Researcher: The target is a bacterial protein described as a phosphomevalonate dehydratase small subunit-like domain-containing protein, and the sequence may be one domain of it. The binder is a nanobody, and both chains are numbered sequentially as shown.

Target sequence: MITIQGKSFIQGSANGIALATSEPLSFWGGYDWKTGEIIDRRHPLSGMIAKDKILVIPFTRGSSTTTAVLLEAIRAKTAPKAIITTSTDFFFALASVVADELYKMPIPLIAVNKNEFEKIKTDDEVEIDEKGMITVTLKT

Starting nanobody: QVQLVESGGGLVQAGGSLRLSCAASGFTIEGGFEAWYRQAPGKEREWVAAILWIIGFIKYADSVKGRFTISRDNAKNTVYLQMNSLKPEDTAVYYCYVFTERKYWGQGTQVTVSA

Structure prediction before any mutation:
């Protein structure tokens, strides 16, 4: 078990299984909002379902289309429970803020430094508290 | 140094119209999420109109659909709420909300609709 202090840019608590990679994801064309499946065939997480997982990616390659896809996934209840990144992301934050204001369905968003980011692996159990502390229980 | 300032509230008879303005200073509203909230005495604050420009998303609360219109003027860095066919139940303090890099709230403007 390890602990990581992150910087929440959207506060909230969450717990779930990590889907982690150092490869950025484009939500436009790479995330199926209807199912929560990662559908970019060249992406390391291709074919995995991110719905209700803790998604761990360094950043998104998208822009406003990222906001559109994530917001739709939140409304459809197919979004990740939370997203951990290596830097704050305006387009993720925008989707979570809009989802919170209109639907009361925010998702926590936490940035961690690159060294700490690399400690989180797919299938690890992850807990995130309101203060941005991340508890990782290693499964693999 | 950074603020939102609402104006245009006042007293109006039922069936009347008001246009609220929300001028931002110290930051630019373009590209953000913009909303109007209201709070009546003894009630919780509720959103009534919202817009997310970058994806063309506009939404209204059911209680104001067809009567209220949110808009903006980027050159003036200002968000508007056009309120038509006002009813006594629209009486509230109206707050402007903008999210860009952080959440910004105005101090509110009173709207009072007499029967």
């Amino acid at each position: 078990m390890i602990t990581i202090q992150g910087k929440s840019f959207i506060q909230g608590s969450a717990n779930g299984i990590a889907l982690a990679t150092s490869e950025p994801l484009s939500f436009w064309g790479g995330y199926d909002w209807k199912t929560g499946e990662i559908i970019d065939r060249r992406h390391p997480l291709s074919g995995m379902i991110a719905k209700d997982k803790i998604l761990v990616i360094p950043f998104t390659r998208g822009s406003s289309t990222t906001t559109a896809v994530l917001l739709e996934a939140i409304r459809a209840k197919t979004a990740p429970k939370a997203i951990i990144t290596t830097s704050t992301d305006f387009f993720f934050a925008l989707a979570s803020v809009v989802a919170d204001e209109l639907y009361k369905m925010p998702i926590p968003l936490i940035a961690v430094n690159k060294n700490e980011f690399e400690k989180i692996k797919t299938d690890d159990e992850v807990e995130i508290d309101e203060k941005g502390m991340i508890t990782v229980t290693l499964k693999t | 140094q950074v603020q939102l300032v609402e104006s245009g509230g006042g007293l109006v008879q039922a069936g009347g119209s008001l246009r609220l303005s929300c001028a931002a200073s110290g930051f630019t509203i373009e590209g953000g999420f913009e909303a109007w909230y209201r709070q009546a005495p003894g009630k919780e604050r509720e959103w009534v109109a919202a817009i997310l420009w970058i994806i063309g998303f506009i939404k209204y609360a059911d209680s104001v659909k067809g009567r209220f219109t949110i808009s903006r003027d980027n050159a003036k860095n200002t968000v508007y709420l056009q309120m038509n066919s006002l009813k006594p139940e629209d009486t509230a303090v109206y707050y402007c909300y903008v999210f860009t890099e952080r959440k910004y709230w105005g101090q509110g403007t009173q709207v009072t609709v007499s029967a």

What does the site look like?

Modeller: It is a helical surface. Target residues A68, F91, L94, V97, V98 and L102 make it largely greasy, while S64 adds a small polar spot and E101 a negative charge. In the starting design, all three binder loops (CDR1, CDR2 and CDR3) reach it, and framework residues Y37 and W47 help. Structures and outcomes alike are computed: a model's score for the predicted interface, not a laboratory test, decides whether a mutation counts as better or worse.

Researcher: The first round pairs F33→E in CDR1 with I54→Q in CDR2. What do the old residues do?

Modeller: F33 packs against target V98, E101 and L102, and I54 against S64, F91 and L94. With both mutations, predicted binding is greatly reduced, so the starting design remains the best design so far. E33 keeps only V98 and sits near target E101, while Q54 has little more than a graze of S64. The likely problem is negative charge facing negative charge, along with lost greasy packing, though the pair can't be separated.

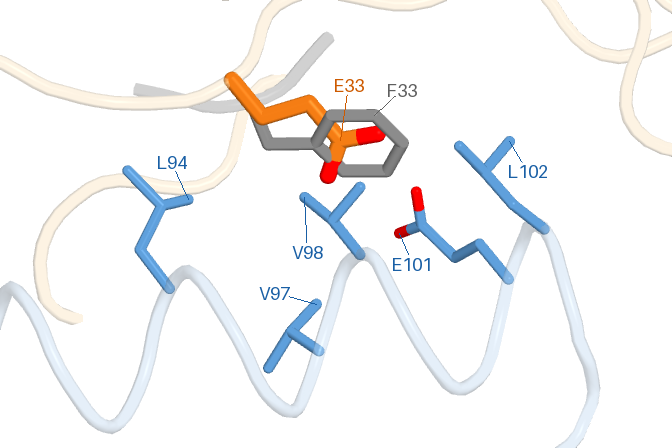
F33→E, with the old side chain in gray, the new one in orange and target residues L94, V97, V98, E101 and L102 in blue. Each close-up shows one of several predicted models, with close polar atoms joined by dashes; a bond that most other predictions lack is treated as absent in the text.

Researcher: Next comes G32→N with F33→L, both in CDR1.

Modeller: G32 has no steady contact with the target, and F33 has the packing just described. The calculation strongly disfavors the pair, and the starting design stays in place. The model can't place this variant reliably, so no new contacts can be read. Leucine is greasy but lacks phenylalanine's flat ring, which may matter here; N32 may equally be to blame.

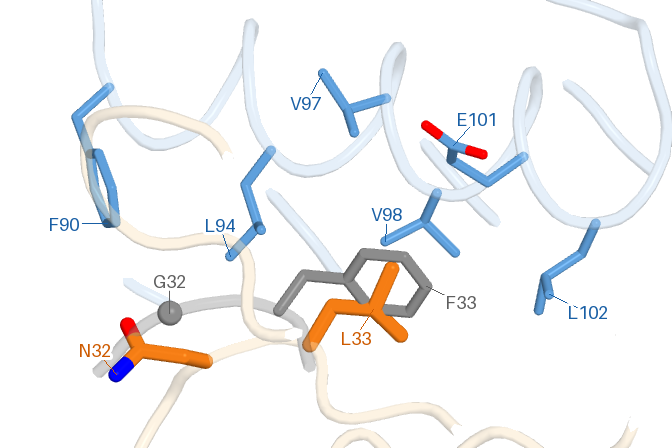
G32→N and F33→L, with target residues F90, L94, V97, V98, E101 and L102.

Researcher: In CDR3, what about F99→I plus T100→H?

Modeller: F99 packs against target L94 and V97, and binder T100 only brushes F90. Predicted binding falls a long way, and the best design so far is unchanged. Again the placement is too uncertain to show what I99 or H100 touches. One inference is that isoleucine fills the space of the aromatic ring poorly, but H100 remains a possible cause.

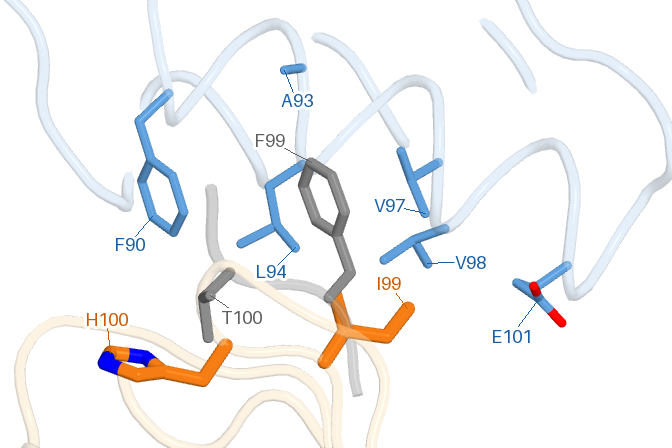
F99→I and T100→H, with target residues F90, A93, L94, V97, V98 and E101.

Researcher: The next round joins A50→Q in CDR2 to K103→M in CDR3.

Modeller: A50 is a small residue against target L102, and K103 lies at the edge of target E101. The calculation comes down heavily against the pair, which is not carried forward. The new contacts can't be trusted. Q50 brings bulk and polarity to a small greasy contact, and M103 gives up a positive charge near an acid; either could contribute.

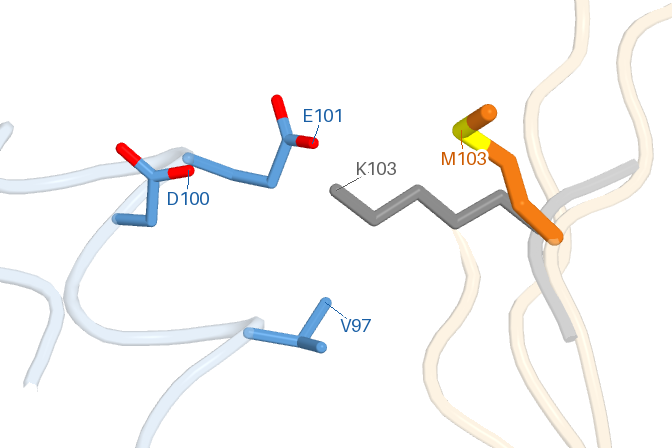
K103→M laid onto the earlier design's pose, with target residues V97, D100 and E101.

Researcher: Now three together: A50→W, I54→E and F99→G.

Modeller: These replace the contact with target L102, the packing on S64, F91 and L94, and the packing on L94 and V97. Predicted binding is drastically reduced, so the starting design still leads. No dependable interface emerges. The set puts a large residue where a small one was, a charge on a greasy patch and almost nothing in place of a ring. Any of these could hurt, and the round can't rank them.

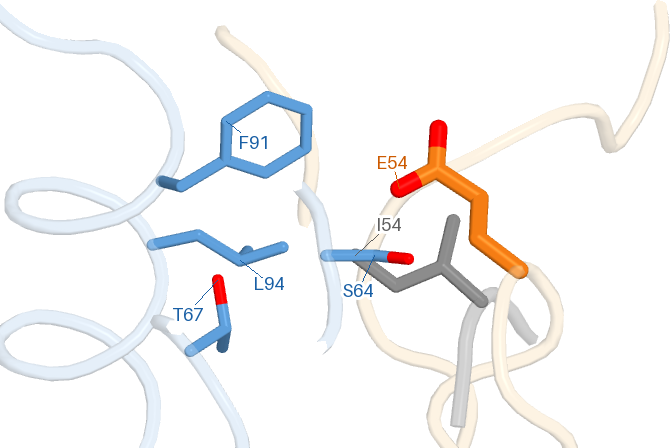
I54→E, with target residues S64, T67, F91 and L94.

Researcher: A milder-looking pair follows: F33→I and I54→A.

Modeller: F33 covers target V98, E101 and L102; I54 covers S64, F91 and L94. The result is another large predicted loss, and neither mutation is kept. The model settles on no reliable arrangement. Both replacements are still nonpolar but smaller, so lost contact area is a reasonable suspect.

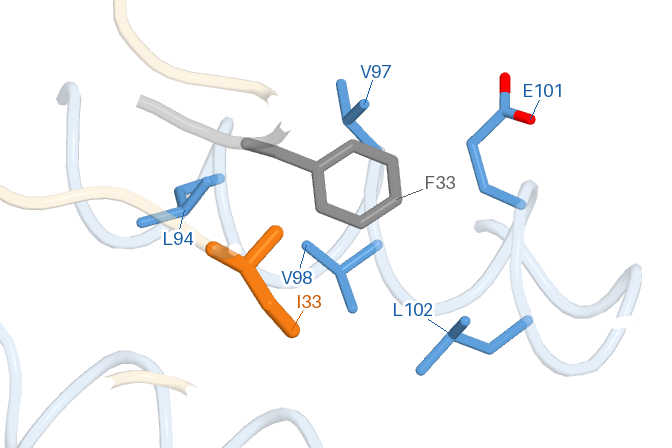
F33→I, with target residues L94, V97, V98, E101 and L102.

Researcher: And I54→H with F99→V?

Modeller: Both old residues share target L94; I54 also meets S64 and F91, and F99 also meets V97. The pair is strongly disfavored by the calculation, leaving the best design so far as it was. Its contacts are unresolved. Histidine is more polar than isoleucine, and valine is smaller than phenylalanine, so weaker greasy packing is plausible at either position.

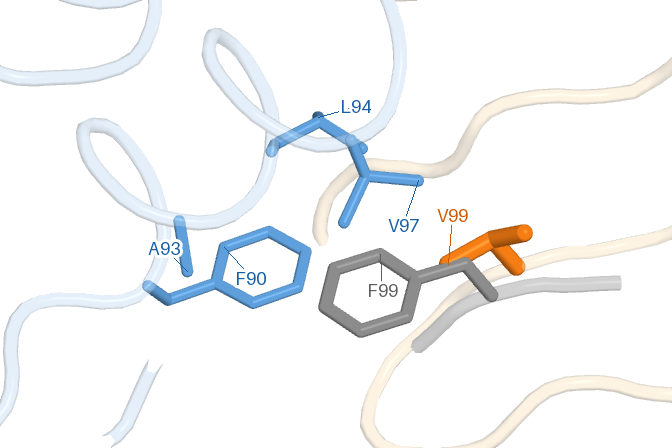
F99→V, with target residues F90, A93, L94 and V97.

Researcher: The next round has I54→W, F57→R and Y97→F.

Modeller: I54 has its usual three partners, F57 packs on target L102, and Y97 both packs on and hydrogen-bonds to target E101. Predicted binding drops sharply, and the starting design is retained. Here some contacts are readable. W54 reaches S64, T67, L94 and V98, but R57 finds no steady partner. F97 packs on V97 and E101 without the hydrogen bond. Elsewhere, A50, L52 and I55 lose contacts, while F99 and K103 gain some. The missing hydroxyl on F97 explains the lost bond, but not necessarily the whole decline.

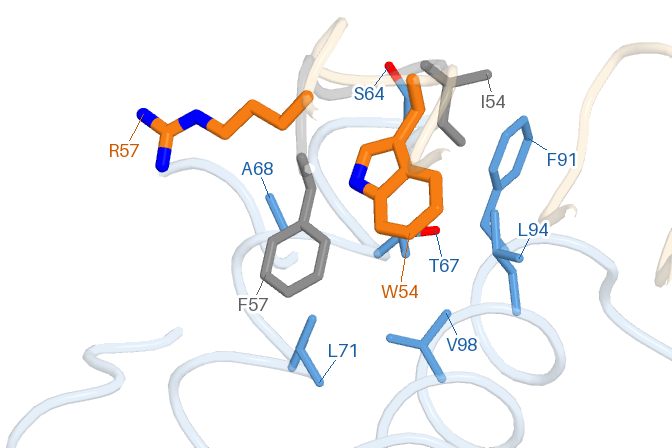
I54→W and F57→R, with target residues S64, T67, A68, L71, F91, L94 and V98.

Researcher: What happens with G31→V, F33→I and K59→I?

Modeller: G31 skims target F90 and L94, F33 packs on V98, E101 and L102, and K59 skims L102 and Y103. This is also a large predicted loss, so nothing moves forward. The whole pose shifts: V31 has no steady contact, I33 loses L102, and I59 packs on L71. Framework Y37 loses its hydrogen bond to target E101, and I54 loses S64 and F91. The smaller I33 may anchor the loop less well, but the shift can't be pinned on one mutation.

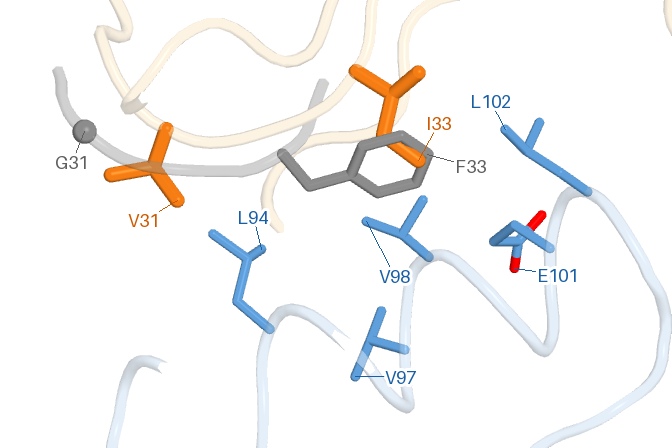
G31→V and F33→I, with target residues L94, V97, V98, E101 and L102.

Researcher: Then L52→P, F57→Y and Y97→V.

Modeller: L52 packs on target L94, F57 on L102, and Y97 on E101 with a hydrogen bond. Predicted binding is far lower, and the set is dropped. The new interface is too uncertain to read. Proline restricts the chain, and valine can't make the tyrosine side chain's hydrogen bond; both are plausible causes, while the share due to Y57 is unknown.

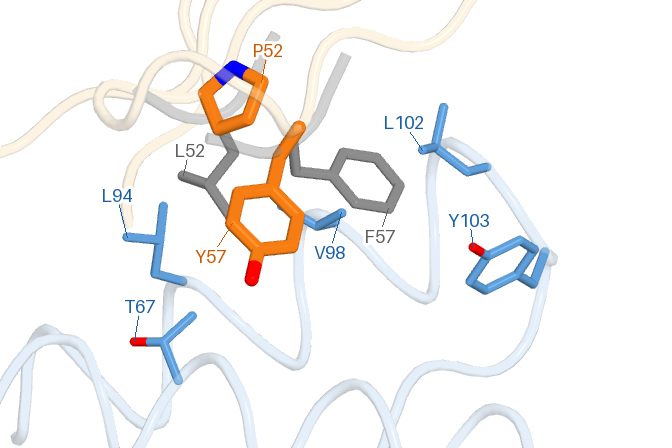
L52→P and F57→Y laid onto the earlier design's pose, with target residues T67, L94, V98, L102 and Y103.

Researcher: Two CDR3 mutations now: Y97→I and K103→R.

Modeller: Y97 packs on and hydrogen-bonds to target E101, which K103 only just reaches. The calculation strongly disfavors the pair, so the starting design remains the reference. No trustworthy new contacts are available. Isoleucine has no polar group for E101, whereas arginine keeps lysine's positive charge, so Y97→I is the likelier culprit.

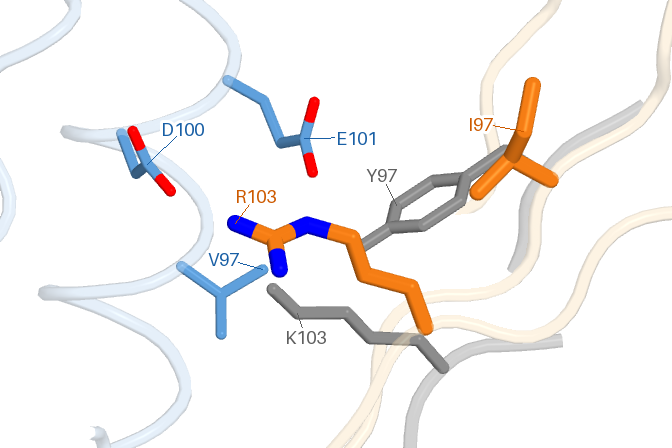
Y97→I and K103→R laid onto the earlier design's pose, with target residues V97, D100 and E101.

Researcher: How about L52→M, K59→V and F99→Y?

Modeller: L52 touches target L94, K59 grazes L102 and Y103, and F99 packs on L94 and V97. Predicted binding is much reduced, and all three mutations are set aside. The model is unsure where the variant sits. M52 and Y99 are fairly conservative changes, while V59 loses a charge and length, but nothing here isolates a cause.

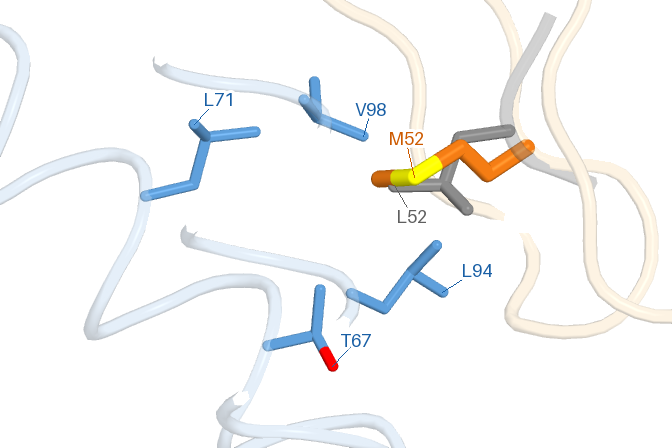
L52→M, with target residues T67, L71, L94 and V98.

Researcher: The next round is E34→S in CDR1 with K103→R in CDR3.

Modeller: E34 has no steady target contact, and K103 barely meets target E101. Predicted binding is improved, and this pair becomes the best design so far. R103 forms a salt bridge with target D100 and E101, while S34 still touches nothing steadily. F57 gains V98, and I54 loses L94. Arginine's positive charge suits this acidic edge, a likely reason for the gain, although E34→S may contribute.

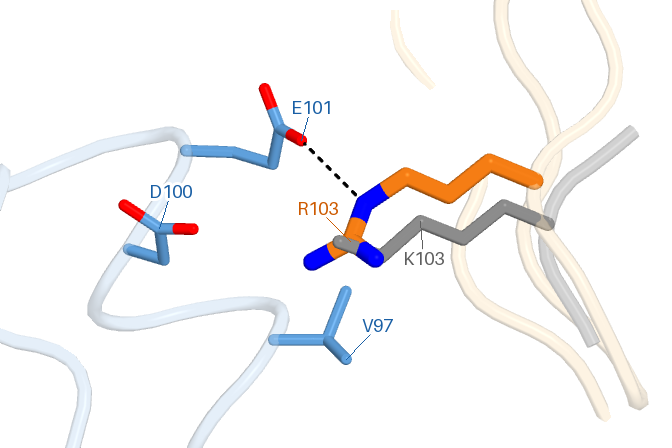
K103→R, with target residues V97, D100 and E101.

Researcher: Starting from that design, what do F57→W and F99→Q do?

Modeller: F57 now packs on target L71, V98 and L102; F99 still packs on L94 and V97. Predicted binding falls steeply, so the E34→S and K103→R design is kept. The variant's contacts are unresolved. Q99 puts a polar group against greasy residues, a plausible fault, but the larger W57 could also fit badly.

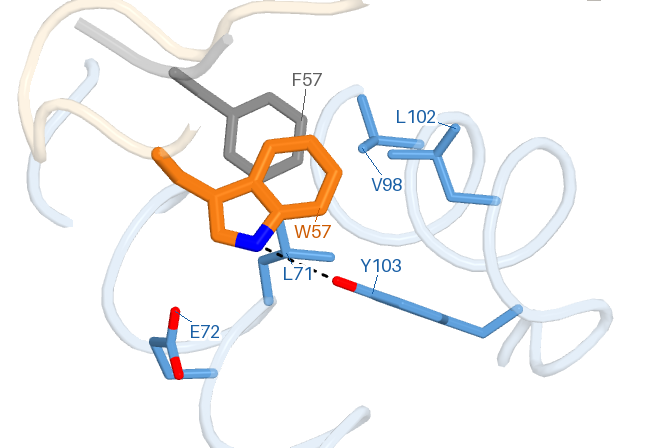
F57→W, with target residues L71, E72, V98, L102 and Y103.

Researcher: Next are G31→L, F99→Y and T100→S.

Modeller: G31 brushes target F90 and L94, F99 packs on L94 and V97, and binder T100 brushes F90. The calculation favors the trio, which joins the best design so far. L31 now packs on F90, Y99 keeps both of F99's partners, and S100 still only brushes F90. Binder E101 also gains packing on F90. The added greasy contact from L31 may help, but the three effects aren't separated.

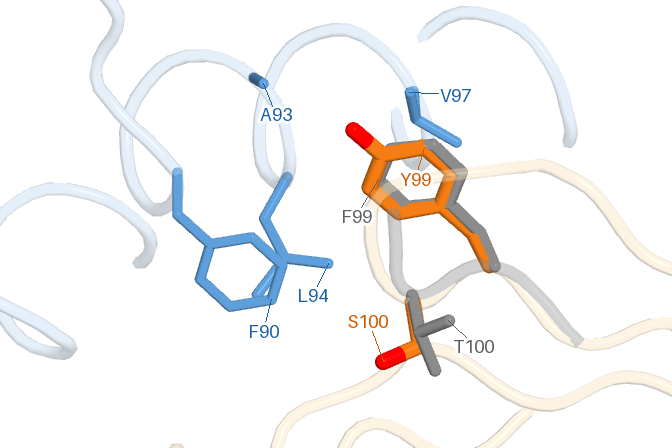
F99→Y and T100→S, with target residues F90, A93, L94 and V97.

Researcher: And T28→S with W53→E?

Modeller: Neither old residue has a steady target contact. Predicted binding is improved again, and both mutations are carried forward. S28 and E53 don't touch the target steadily either; the one listed gain is I55 packing on T67. That contact doesn't show how the mutations act, so the cause stays open.

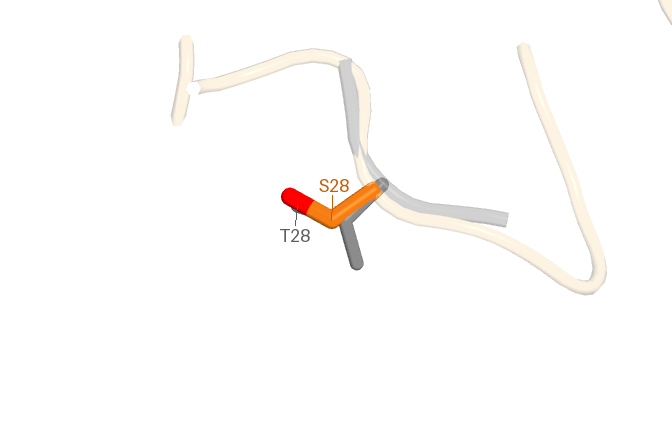
T28→S, with no target residue close enough to be drawn.

Researcher: Which design is the overall best?

Modeller: It is this one, combining E34→S, K103→R, G31→L, F99→Y, T100→S, T28→S and W53→E. Its predicted binding is far better than the starting design's, and its modelled interface is confident. Whether it binds in reality is unknown.

Final nanobody: QVQLVESGGGLVQAGGSLRLSCAASGFSIELGFSAWYRQAPGKEREWVAAILEIIGFIKYADSVKGRFTISRDNAKNTVYLQMNSLKPEDTAVYYCYVYSERRYWGQGTQVTVSA

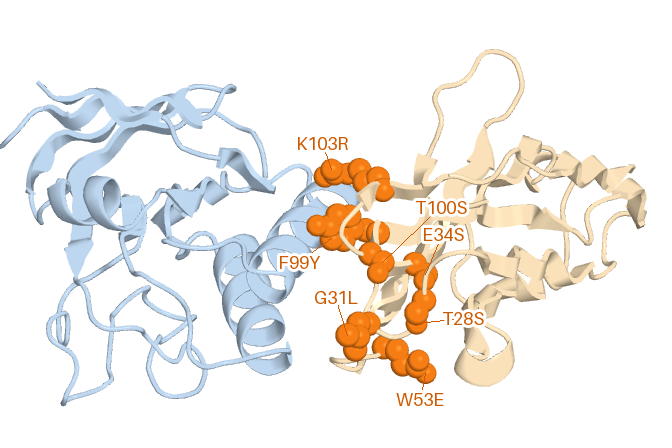
The whole final complex, with the target in pale blue, the binder in pale orange and the side chains that differ from the start as orange spheres.

Researcher: So what does this target want from a binder?

Modeller: The predictions favor a greasy, well-filled center with polar or positive groups at the acidic edge. F33 covers target V98, E101 and L102, and every replacement tried there, E, L or I, comes in a losing combination. F57 belongs on L71, V98 and L102; R, Y and W all appear in losing sets. I54 and I55 serve the patch around S64, T67, A68 and F91, and L52 meets L94. Polar, charged, smaller and bulkier substitutes at 54 all accompany losses.

At 99, an aromatic ring over L94 and V97 is favored: Y succeeds in one combination after failing in another, while I, V, G and Q appear only in losing ones. A50 is best left small beside L102. L31 offers F90 a greasy partner, though V31 fails in a different set.

Near target E101, the predictions favor keeping the hydrogen bonds from Y37 and Y97 and placing arginine at 103. Avoid negative charge at 33. These are leads rather than proven rules, because every round combines mutations.